# Reading an antibody interface, mutant by mutant

The target is an HNH endonuclease signature motif containing protein from an unclassified Nostoc, possibly one domain of it: MAHPNIDQRRHYVKILLGKGVYIDFKMKLEIGIIFACSHSAITADILALTRNKNLPTPHVSQNMRNKIRQRDGILCQYCGSKSLHKEYVVEHVIPASRGGVARPYNLVIACQSCNSIKGKSVWIPNNIEAITKDYSEWRIYIMELATNHQKII

The starting binder is an antibody Fv: VH: QVQLQQPGAELVKPGASVKMSCKASGYTYPPYKMTWVKQRPGQGLEWIGDIAHGSGSTNYNEKFKSKATLTVDTSSSTAYMQLRSLTSEDSAVYYCARYPNVIVIDGPDEFYWGQGTSVTVSS VL: DIVLTQSPVSLAVSLGQRATISCRASESVLLLFFSLLYWYQQKPGQAPKLLIYRASNLQSGIPARFSGSGSRTDFTLTIHPVEADDVATYYCQQDRNNRWTFGGGTKLEIK

In silico complex, binder last:
């Protein structure tokens, strides 16, 4: 990625949008570091690719919450604790503030403690392989977040 | 800073039980398991099992399922291992280790080891 | 359980030279793109000391002369240059299936 062109950058953005990733300002800056461009260029890519389509939002509908609870049951996917009589939260694996979206491959059940401690970090939940098996581009984004974080820091 | 405190030595008789502690000092980042490892004199490392600190959920090596019981007291941040029906084969150093229950993609894995408890089973 | 086979069982290396220790897993230890393979140094009377996490990442406080490489099933710990303080037994360990296994260990000596 030392010398990406605009076609490579837009392909990356297109993959993220197709997977329902919400690209916020901080994520535009991070992508800009990868592709040596400004956050404004990423905004232009999003607009060009969507042609005013509604972008996926981080909001988790009640129907989606029910779906995730049915899938994950009562186990926190980070610490393994069981929710006996209190609902655990539906939690974004990639936080909304970092472009996480309200899709089943980015949502897990988590206890309140894990959700609070995790904050804006990205933790790999126990069921990650099962929930992301058909979403290889999401897995690539996770890998690039890990790689670029270590290089920047 | 996480540190794990274990008692240094336990001298016990054959057929008895021993319960040893592993006290963690520090905080809750990230979620962690306390694991237990056996090492007989001059031999390698054997995994006994682990316990999730928050939930108390246990995961045992089948070899040790009838020998060891793992518990936690979350209020004191202390994990315990009880070994029962002791024989000379149980004479070993027993380590506790804390490791993350999750991979944090924007941070290192944080592994911490206790200094070990030397258990000697003698008549 | 995932069997980890270390080689050699022991080696002797001259000061300043390269030591190479191999660990082979009976099945992949890959989770996503992370190889859940760890390297430890252990000296007599001491707890194991983590050197390398997730196959290739140097643990904080460990000298840069230690490095790890490999992926999936085949892993290497490299010590270059070897110093007298490196006399120890080295273990690989995996955690891919939430059931730890260790390699049999490799004893490093100075020639």
């Amino acid at each position: 990625m030392a010398h990406p062109n605009i076609d490579q950058r837009r392909h990356y953005v297109k993959i993220l949008l197709g997977k329902g990733v919400y690209i916020d300002f901080k994520m535009k800056l991070e992508i800009g570091i990868i592709f040596a461009c400004s956050h404004s260029a990423i905004t232009a890519d999003i607009l060009a690719l969507t042609r005013n389509k509604n972008l996926p939002t981080p909001h988790v509908s009640q129907n989606m919450r029910n779906k995730i609870r049915q899938r994950d049951g009562i186990l926190c996917q980070y610490c393994g604790s069981k929710s006996l009589h209190k609902e655990y939260v539906v939690e974004h694996v990639i936080p909304a503030s970092r472009g996480g979206v309200a899709r089943p491959y980015n949502l897990v059940i988590a206890c309140q403690s894990c959700n609070s401690i995790k904050g804006k970090s990205v933790w790999i939940p126990n069921n990650i392989e099962a929930i992301t098996k058909d979403y290889s581009e999401w897995r690539i984004y996770i890998m690039e977040l890990a790689t670029n974080h270590q290089k920047i820091i | 800073q996480v540190q794990l405190q274990q008692p240094g030595a336990e001298l016990v008789k054959p057929g008895a039980s021993v319960k040893m502690s592993c006290k963690a000092s520090g905080y809750t980042y990230p979620p962690y398991k306390m694991t237990w490892v056996k090492q007989r004199p001059g031999q390698g490392l054997e995994w006994i099992g682990d316990i999730a600190h928050g939930s108390g959920s246990t995961n045992y090596n089948e070899k040790f399922k009838s020998k060891a019981t793992l518990t936690v007291d979350t209020s004191s941040s202390t994990a315990y291992m009880q070994l029962r029906s002791l024989t000379s084969e149980d004479s070993a150093v027993y380590y506790c280790a804390r490791y993350p229950n999750v991979i944090v993609i924007d941070g290192p894995d944080e592994f911490y080891w206790g200094q070990g408890t030397s258990v000697t089973v003698s008549s | 359980d995932i069997v980890l086979t270390q080689s050699p069982v022991s080696l002797a290396v001259s000061l300043g030279q390269r030591a190479t220790i191999s660990c082979r897993a009976s099945e992949s230890v890959l989770l996503l793109f992370f190889s859940l393979l760890y390297w430890y140094q252990q000296k007599p009377g001491q707890a194991p000391k983590l050197l390398i996490y997730r196959a290739s990442n140097l643990q904080s406080g460990i000298p840069a002369r230690f490095s790890g490489s490999g992926s999936r099933t085949d892993f290497t710990l490299t010590i270059h240059p070897v110093e007298a303080d490196d006399v120890a037994t080295y273990y690989c360990q995996q955690d891919r299936n939430n059931r730890w296994t260790f390699g049999g260990g490799t004893k490093l000596e100075i020639k």

Binder residues carry VH or VL and are numbered sequentially along each chain; unprefixed residues are the target's. At the site, CDR-H3 pairs backbone to backbone with V122 and I124, while CDR-H1 lies against I117 and W123. CDR-L1 meets a helical surface including E129, R139 and I142. All structures and binding outcomes here are computed, and none is measured.

## 1. VH D106F and VL L32N

VH D106 forms a salt bridge with R98 and contacts H149; VL L32 rests against R139. What happens with phenylalanine and asparagine in their places?

Result: Predicted affinity decreases sharply. No reliable binding arrangement emerges. Losing either the charge pair or the leucine's packing could be responsible.

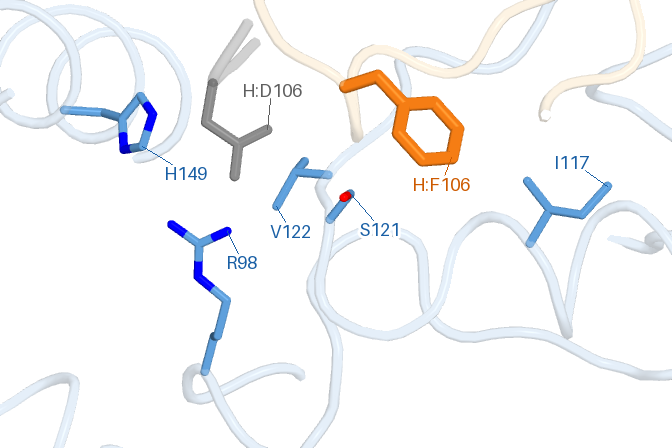
VH D106F overlaid on the earlier pose near R98 and H149, with the old side chain gray, the new one orange and target residues blue. Only one of the repeated predictions is pictured each time, with dashes for its possible hydrogen bonds; the text counts only contacts that most of the models share.

## 2. VL L32W

Does tryptophan suit the spot where VL L32 meets R139?

Result: This mutant is a far poorer predicted binder, and its placement is uncertain. The double ring may be too bulky here.

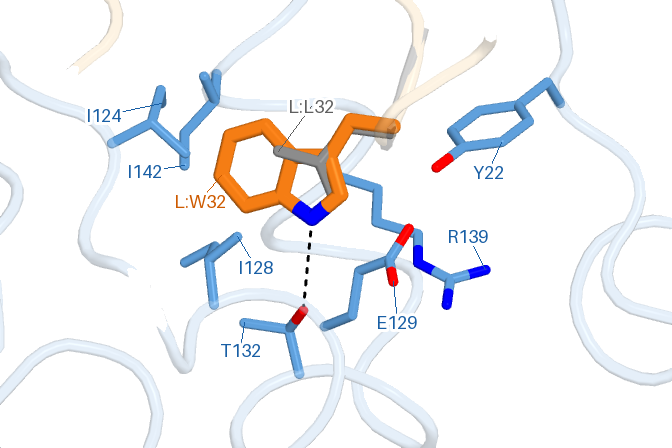
VL L32W with E129, R139 and I142.

## 3. VL F33R

VL F33 covers I142, M143 and A146. How does arginine fare there?

Result: It comes out far behind in the prediction, without a dependable pose. A charge is probably costly against this nonpolar helix face.

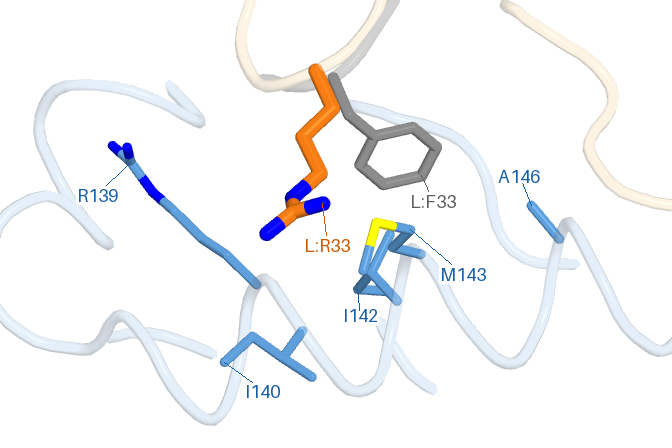
VL F33R overlaid on the earlier pose beside I142, M143 and A146.

## 4. VH V104L and VL F33W

VH V104 leans on W123, and VL F33 on the patch around M143. What if both grow but stay hydrophobic?

Result: Predicted affinity decreases steeply, and the binding geometry is unresolved. Crowding is plausible at either position.

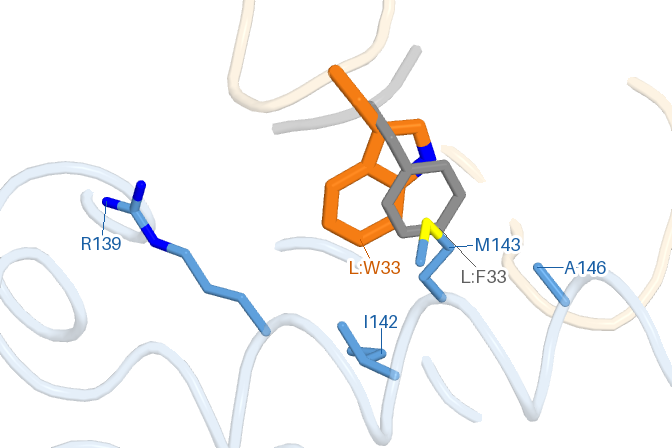
VL F33W with I142, M143 and A146.

## 5. VH Y29F and VL F33P

VH Y29, against I117, loses its hydroxyl, while VL F33, against the M143 patch, becomes proline. Which way does the pair go?

Result: The mutant comes out far behind in the prediction and cannot be placed with confidence. Proline removes the aromatic surface and may distort CDR-L1, though its effect is not isolated.

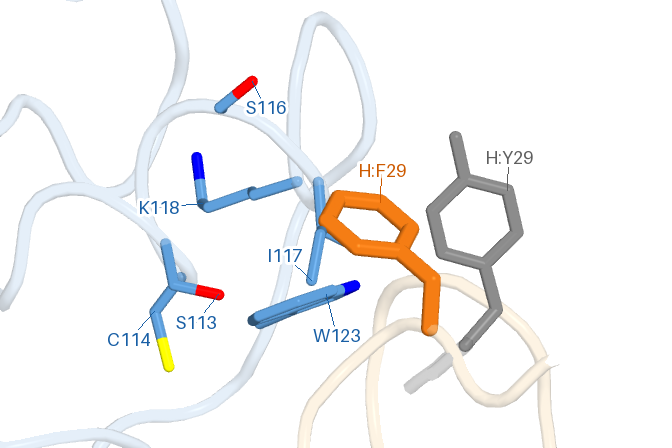
VH Y29F overlaid on the earlier pose near C114, I117 and W123.

## 6. VH V104I and VL F33P

Suppose proline again replaces the ring over M143, now with isoleucine for VH V104 beside W123. Does the partner matter?

Result: This too is a much poorer predicted binder with no settled pose. Both partner mutations are conservative, so suspicion falls on the shared proline.

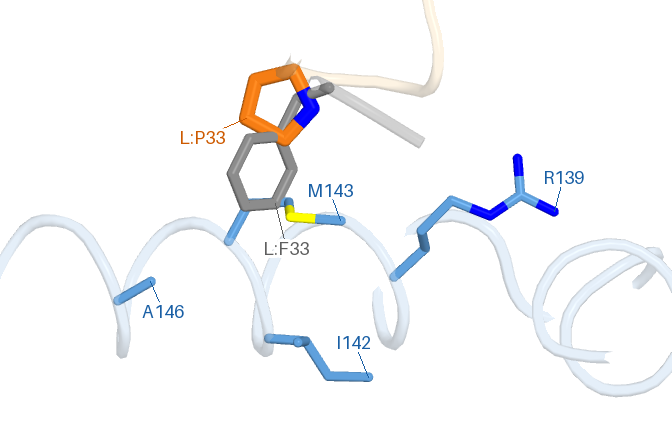
VL F33P with I142, M143 and A146.

## 7. VL L32E and VL N57Q

VL L32 touches R139, while VL N57 has no lasting contact. What do glutamate and glutamine bring?

Result: Predicted affinity decreases. VL E32 keeps the packing and adds a salt bridge to R139; VL Q57 stays unengaged. The bridge may not repay the cost of stripping water from the carboxylate, although the glutamine could also contribute.

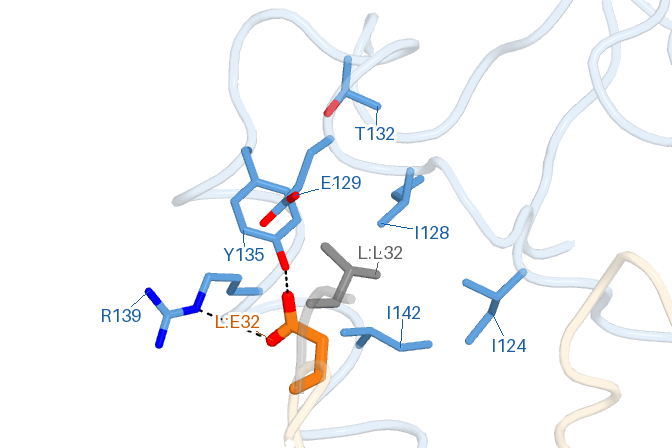
VL L32E with E129, R139 and I142.

## 8. VH D106V

VH D106 pairs with R98 and lies against H149. Can valine take its place?

Result: Predicted affinity decreases greatly, leaving no trustworthy pose. This lone mutation suggests that the position needs a polar group.

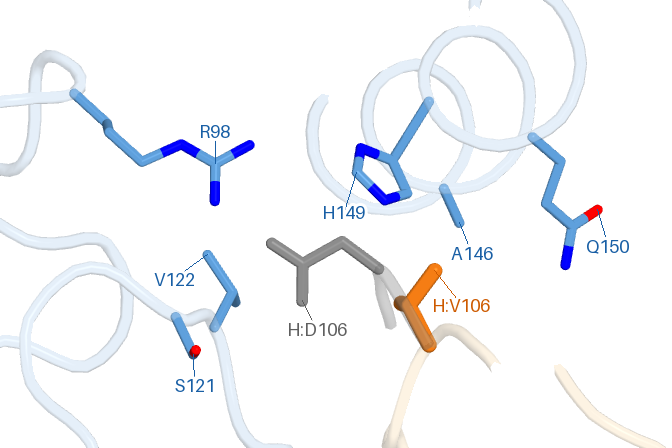
VH D106V overlaid on the earlier pose near R98, V122 and H149.

## 9. VH A52L

The running best is still the starting design, where VH A52 in CDR-H2 makes no consistent contact. What does leucine do there?

Result: The mutant is a better predicted binder and becomes the running best. VH L52 only grazes C79 and G80, but hydrogen bonds appear from the VH G107 backbone to H149 and from VL N57 to Q150. The benefit may be indirect, through a shift in how the Fv sits.

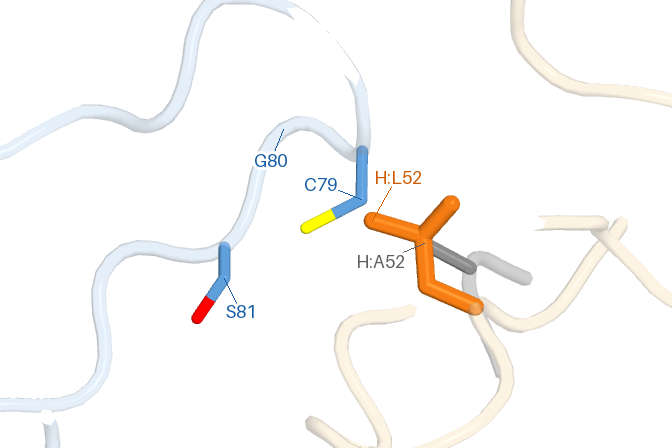
VH A52L with C79, G80 and S81.

## 10. VH V104N and VL L31Y

VH V104 contacts W123, and VL L31 contacts E129. What follows from putting asparagine and tyrosine there?

Result: Predicted affinity increases, and both mutations join the running best. VH N104 still lies on W123. VL Y31 hydrogen-bonds to the backbone of P125, N127 and I128 and rests against N126 and E129. VH N101 gains bonds to N126, while VH G107 loses its bond to H149. The tyrosine's reach and hydroxyl offer a likely explanation, but neither mutation is tested alone.

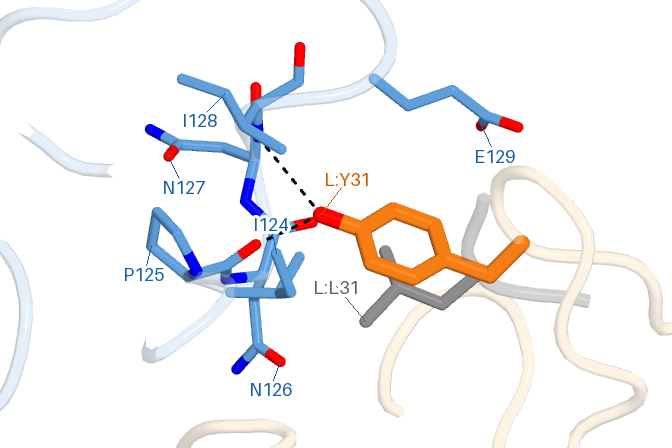
VL L31Y with P125, N126, N127, I128 and E129.

## 11. VH G54N

VH G54 brushes C79, G80 and S81. Does giving it a side chain matter?

Result: Predicted affinity is about unchanged, and the running best stays. VH N54 settles against C79 as VH L52 loses that contact, so one may simply replace the other.

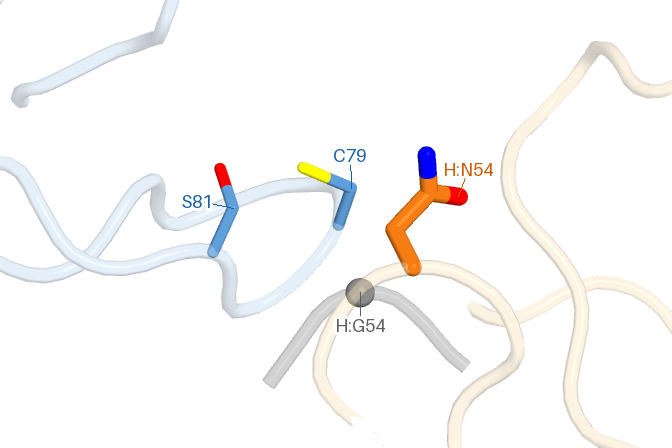
VH G54N with C79 and S81.

## 12. VH V102Y and VH D106H

VH V102 touches Y78 and W123. VH D106 now bonds to the V122 backbone as well as pairing with R98. How do rings fare at both positions?

Result: The mutant comes out behind in the prediction. VH Y102 keeps the same neighbours, and VH H106 bonds to V122 and H149 but lacks the salt bridge. Despite gains elsewhere, VH P30 loses its contact with W123 and VH L52 with C79. These losses may outweigh the additions.

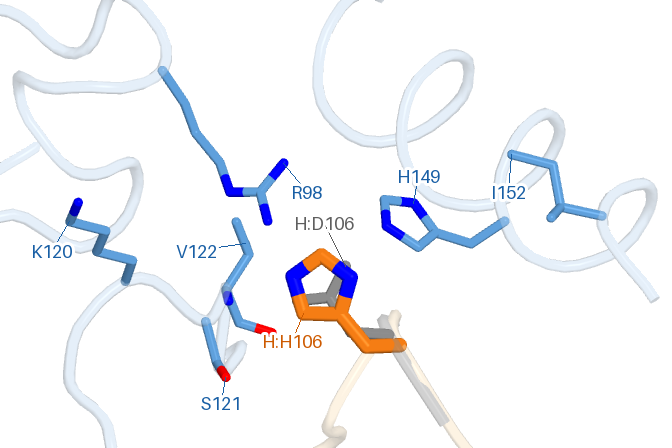
VH D106H with R98, S121, V122 and H149.

## 13. VH Y29F and VH D106N

VH Y29 lies against C114 and I117; VH D106 engages R98 and V122. What if one sheds its hydroxyl and the other its charge?

Result: The pair gives a poorer predicted binder. VH F29 retains only I117. VH N106 hydrogen-bonds to R98 and, through its backbone, to H149, but the salt bridge and V122 bond are gone. Either mutation could explain the decline.

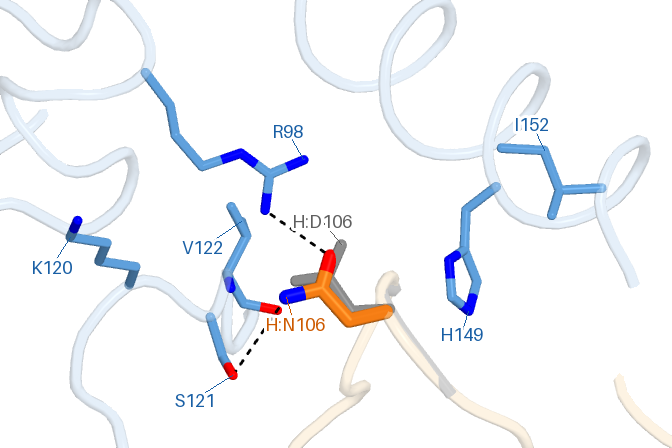
VH D106N with R98, S121, V122 and H149.

## 14. VH D106H and VL Y31V

Histidine replaces VH D106 beside R98 and V122, and valine replaces VL Y31 along the backbone from P125 to I128. What should we expect?

Result: Predicted affinity decreases sharply. VH H106 hydrogen-bonds to R98, while VL V31 merely skims I124, I128 and E129. The drop exceeds that of mutant 12, which shares the histidine, suggesting that the tyrosine's lost bonds matter.

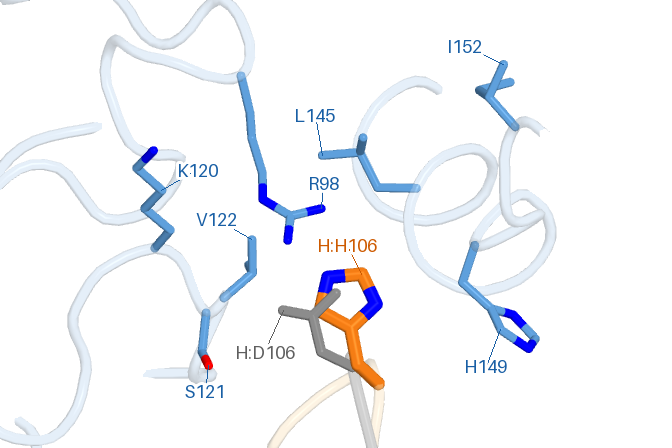
VH D106H with R98, V122, L145 and H149.

## 15. VH D106T and VL S56K

VH D106 holds R98 and V122, whereas VL S56 in CDR-L2 has no regular partner. How do threonine and lysine compare?

Result: This mutant comes out ahead in the prediction and becomes the running best. VH T106 gives up the salt bridge but keeps the V122 backbone bond and nestles against R98, V122 and H149. VL K56 lies along I152 and I153, bonding to the latter's backbone, and the backbones of VH N104 and VH G107 bond to K151. Threonine's hydroxyl may supply what valine lacked, and engaging the target's tail may offset the lost charge pair. The two contributions cannot be separated.

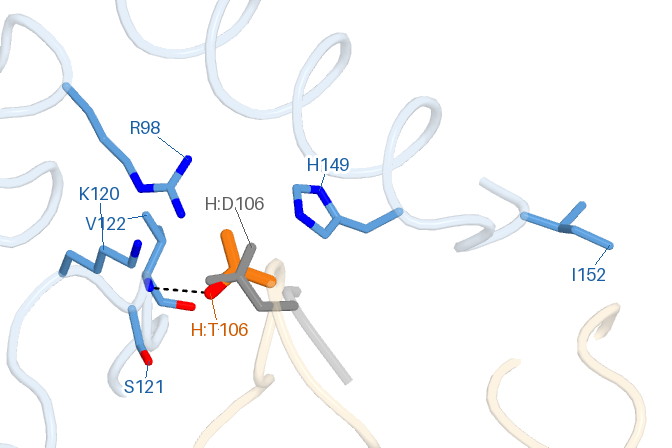
VH D106T with R98, V122, H149 and I152.

## 16. VH S55T and VL L30V

VH S55 sits against G80, and VL L30 only just reaches E129. Do threonine and valine shift the balance?

Result: The mutant comes out roughly level in the prediction and is not carried forward. VH T55 adds contact with S81, and VL V30 remains marginal. Both positions probably lie at the tolerant rim of the interface.

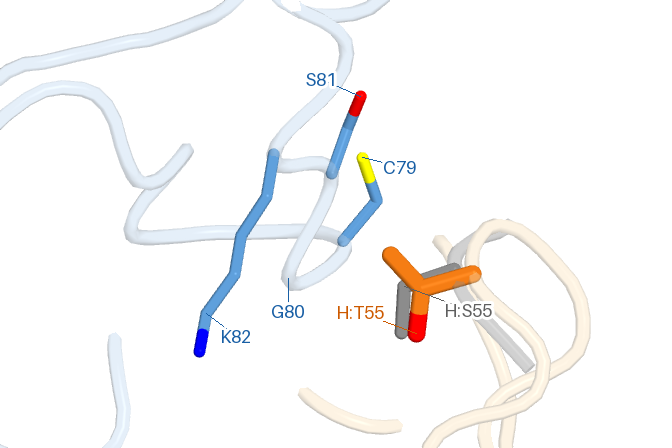
VH S55T with C79, G80 and S81.

## What does this target want?

The overall best is mutant 15, carrying VH A52L, VH V104N, VH D106T, VL L31Y and VL S56K. It is a far better predicted binder than the start, with a confidently modelled interface.

Its sequence is: VH: QVQLQQPGAELVKPGASVKMSCKASGYTYPPYKMTWVKQRPGQGLEWIGDILHGSGSTNYNEKFKSKATLTVDTSSSTAYMQLRSLTSEDSAVYYCARYPNVINITGPDEFYWGQGTSVTVSS VL: DIVLTQSPVSLAVSLGQRATISCRASESVLYLFFSLLYWYQQKPGQAPKLLIYRAKNLQSGIPARFSGSGSRTDFTLTIHPVEADDVATYYCQQDRNNRWTFGGGTKLEIK

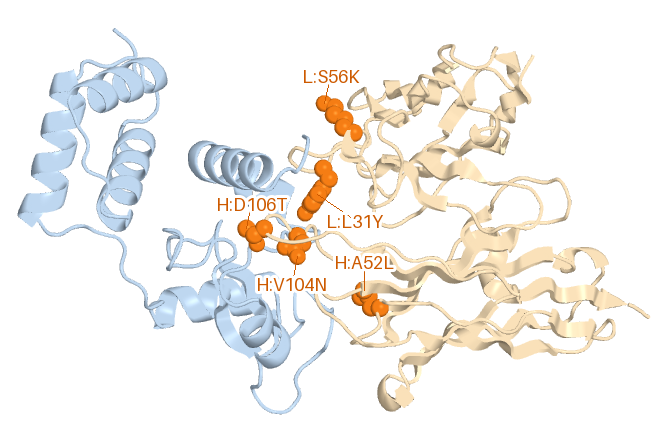
The whole final complex, with the target pale blue, the binder pale orange and side chains that differ from the start as orange spheres.

The predictions favor a CDR-H3 that pairs with the backbone of V122 and I124 through VH I103 and VH I105, while VH V102 and CDR-H1 surround W123. On the helical side, they favor leucine at VL 32 and phenylalanine at VL 33, and near C79, leucine over alanine at VH 52.

On the evidence of paired mutations, they also favor a tyrosine at VL 31 that reaches the target's backbone, a small hydrogen-bonding side chain at VH 106, and a lysine at VL 56 that reaches the tail. Asparagine is accommodated at VH 104.

They argue against tryptophan at VL 32, arginine and probably proline at VL 33, and a purely nonpolar residue at VH 106. An added contact, even a salt bridge, does not guarantee higher predicted affinity.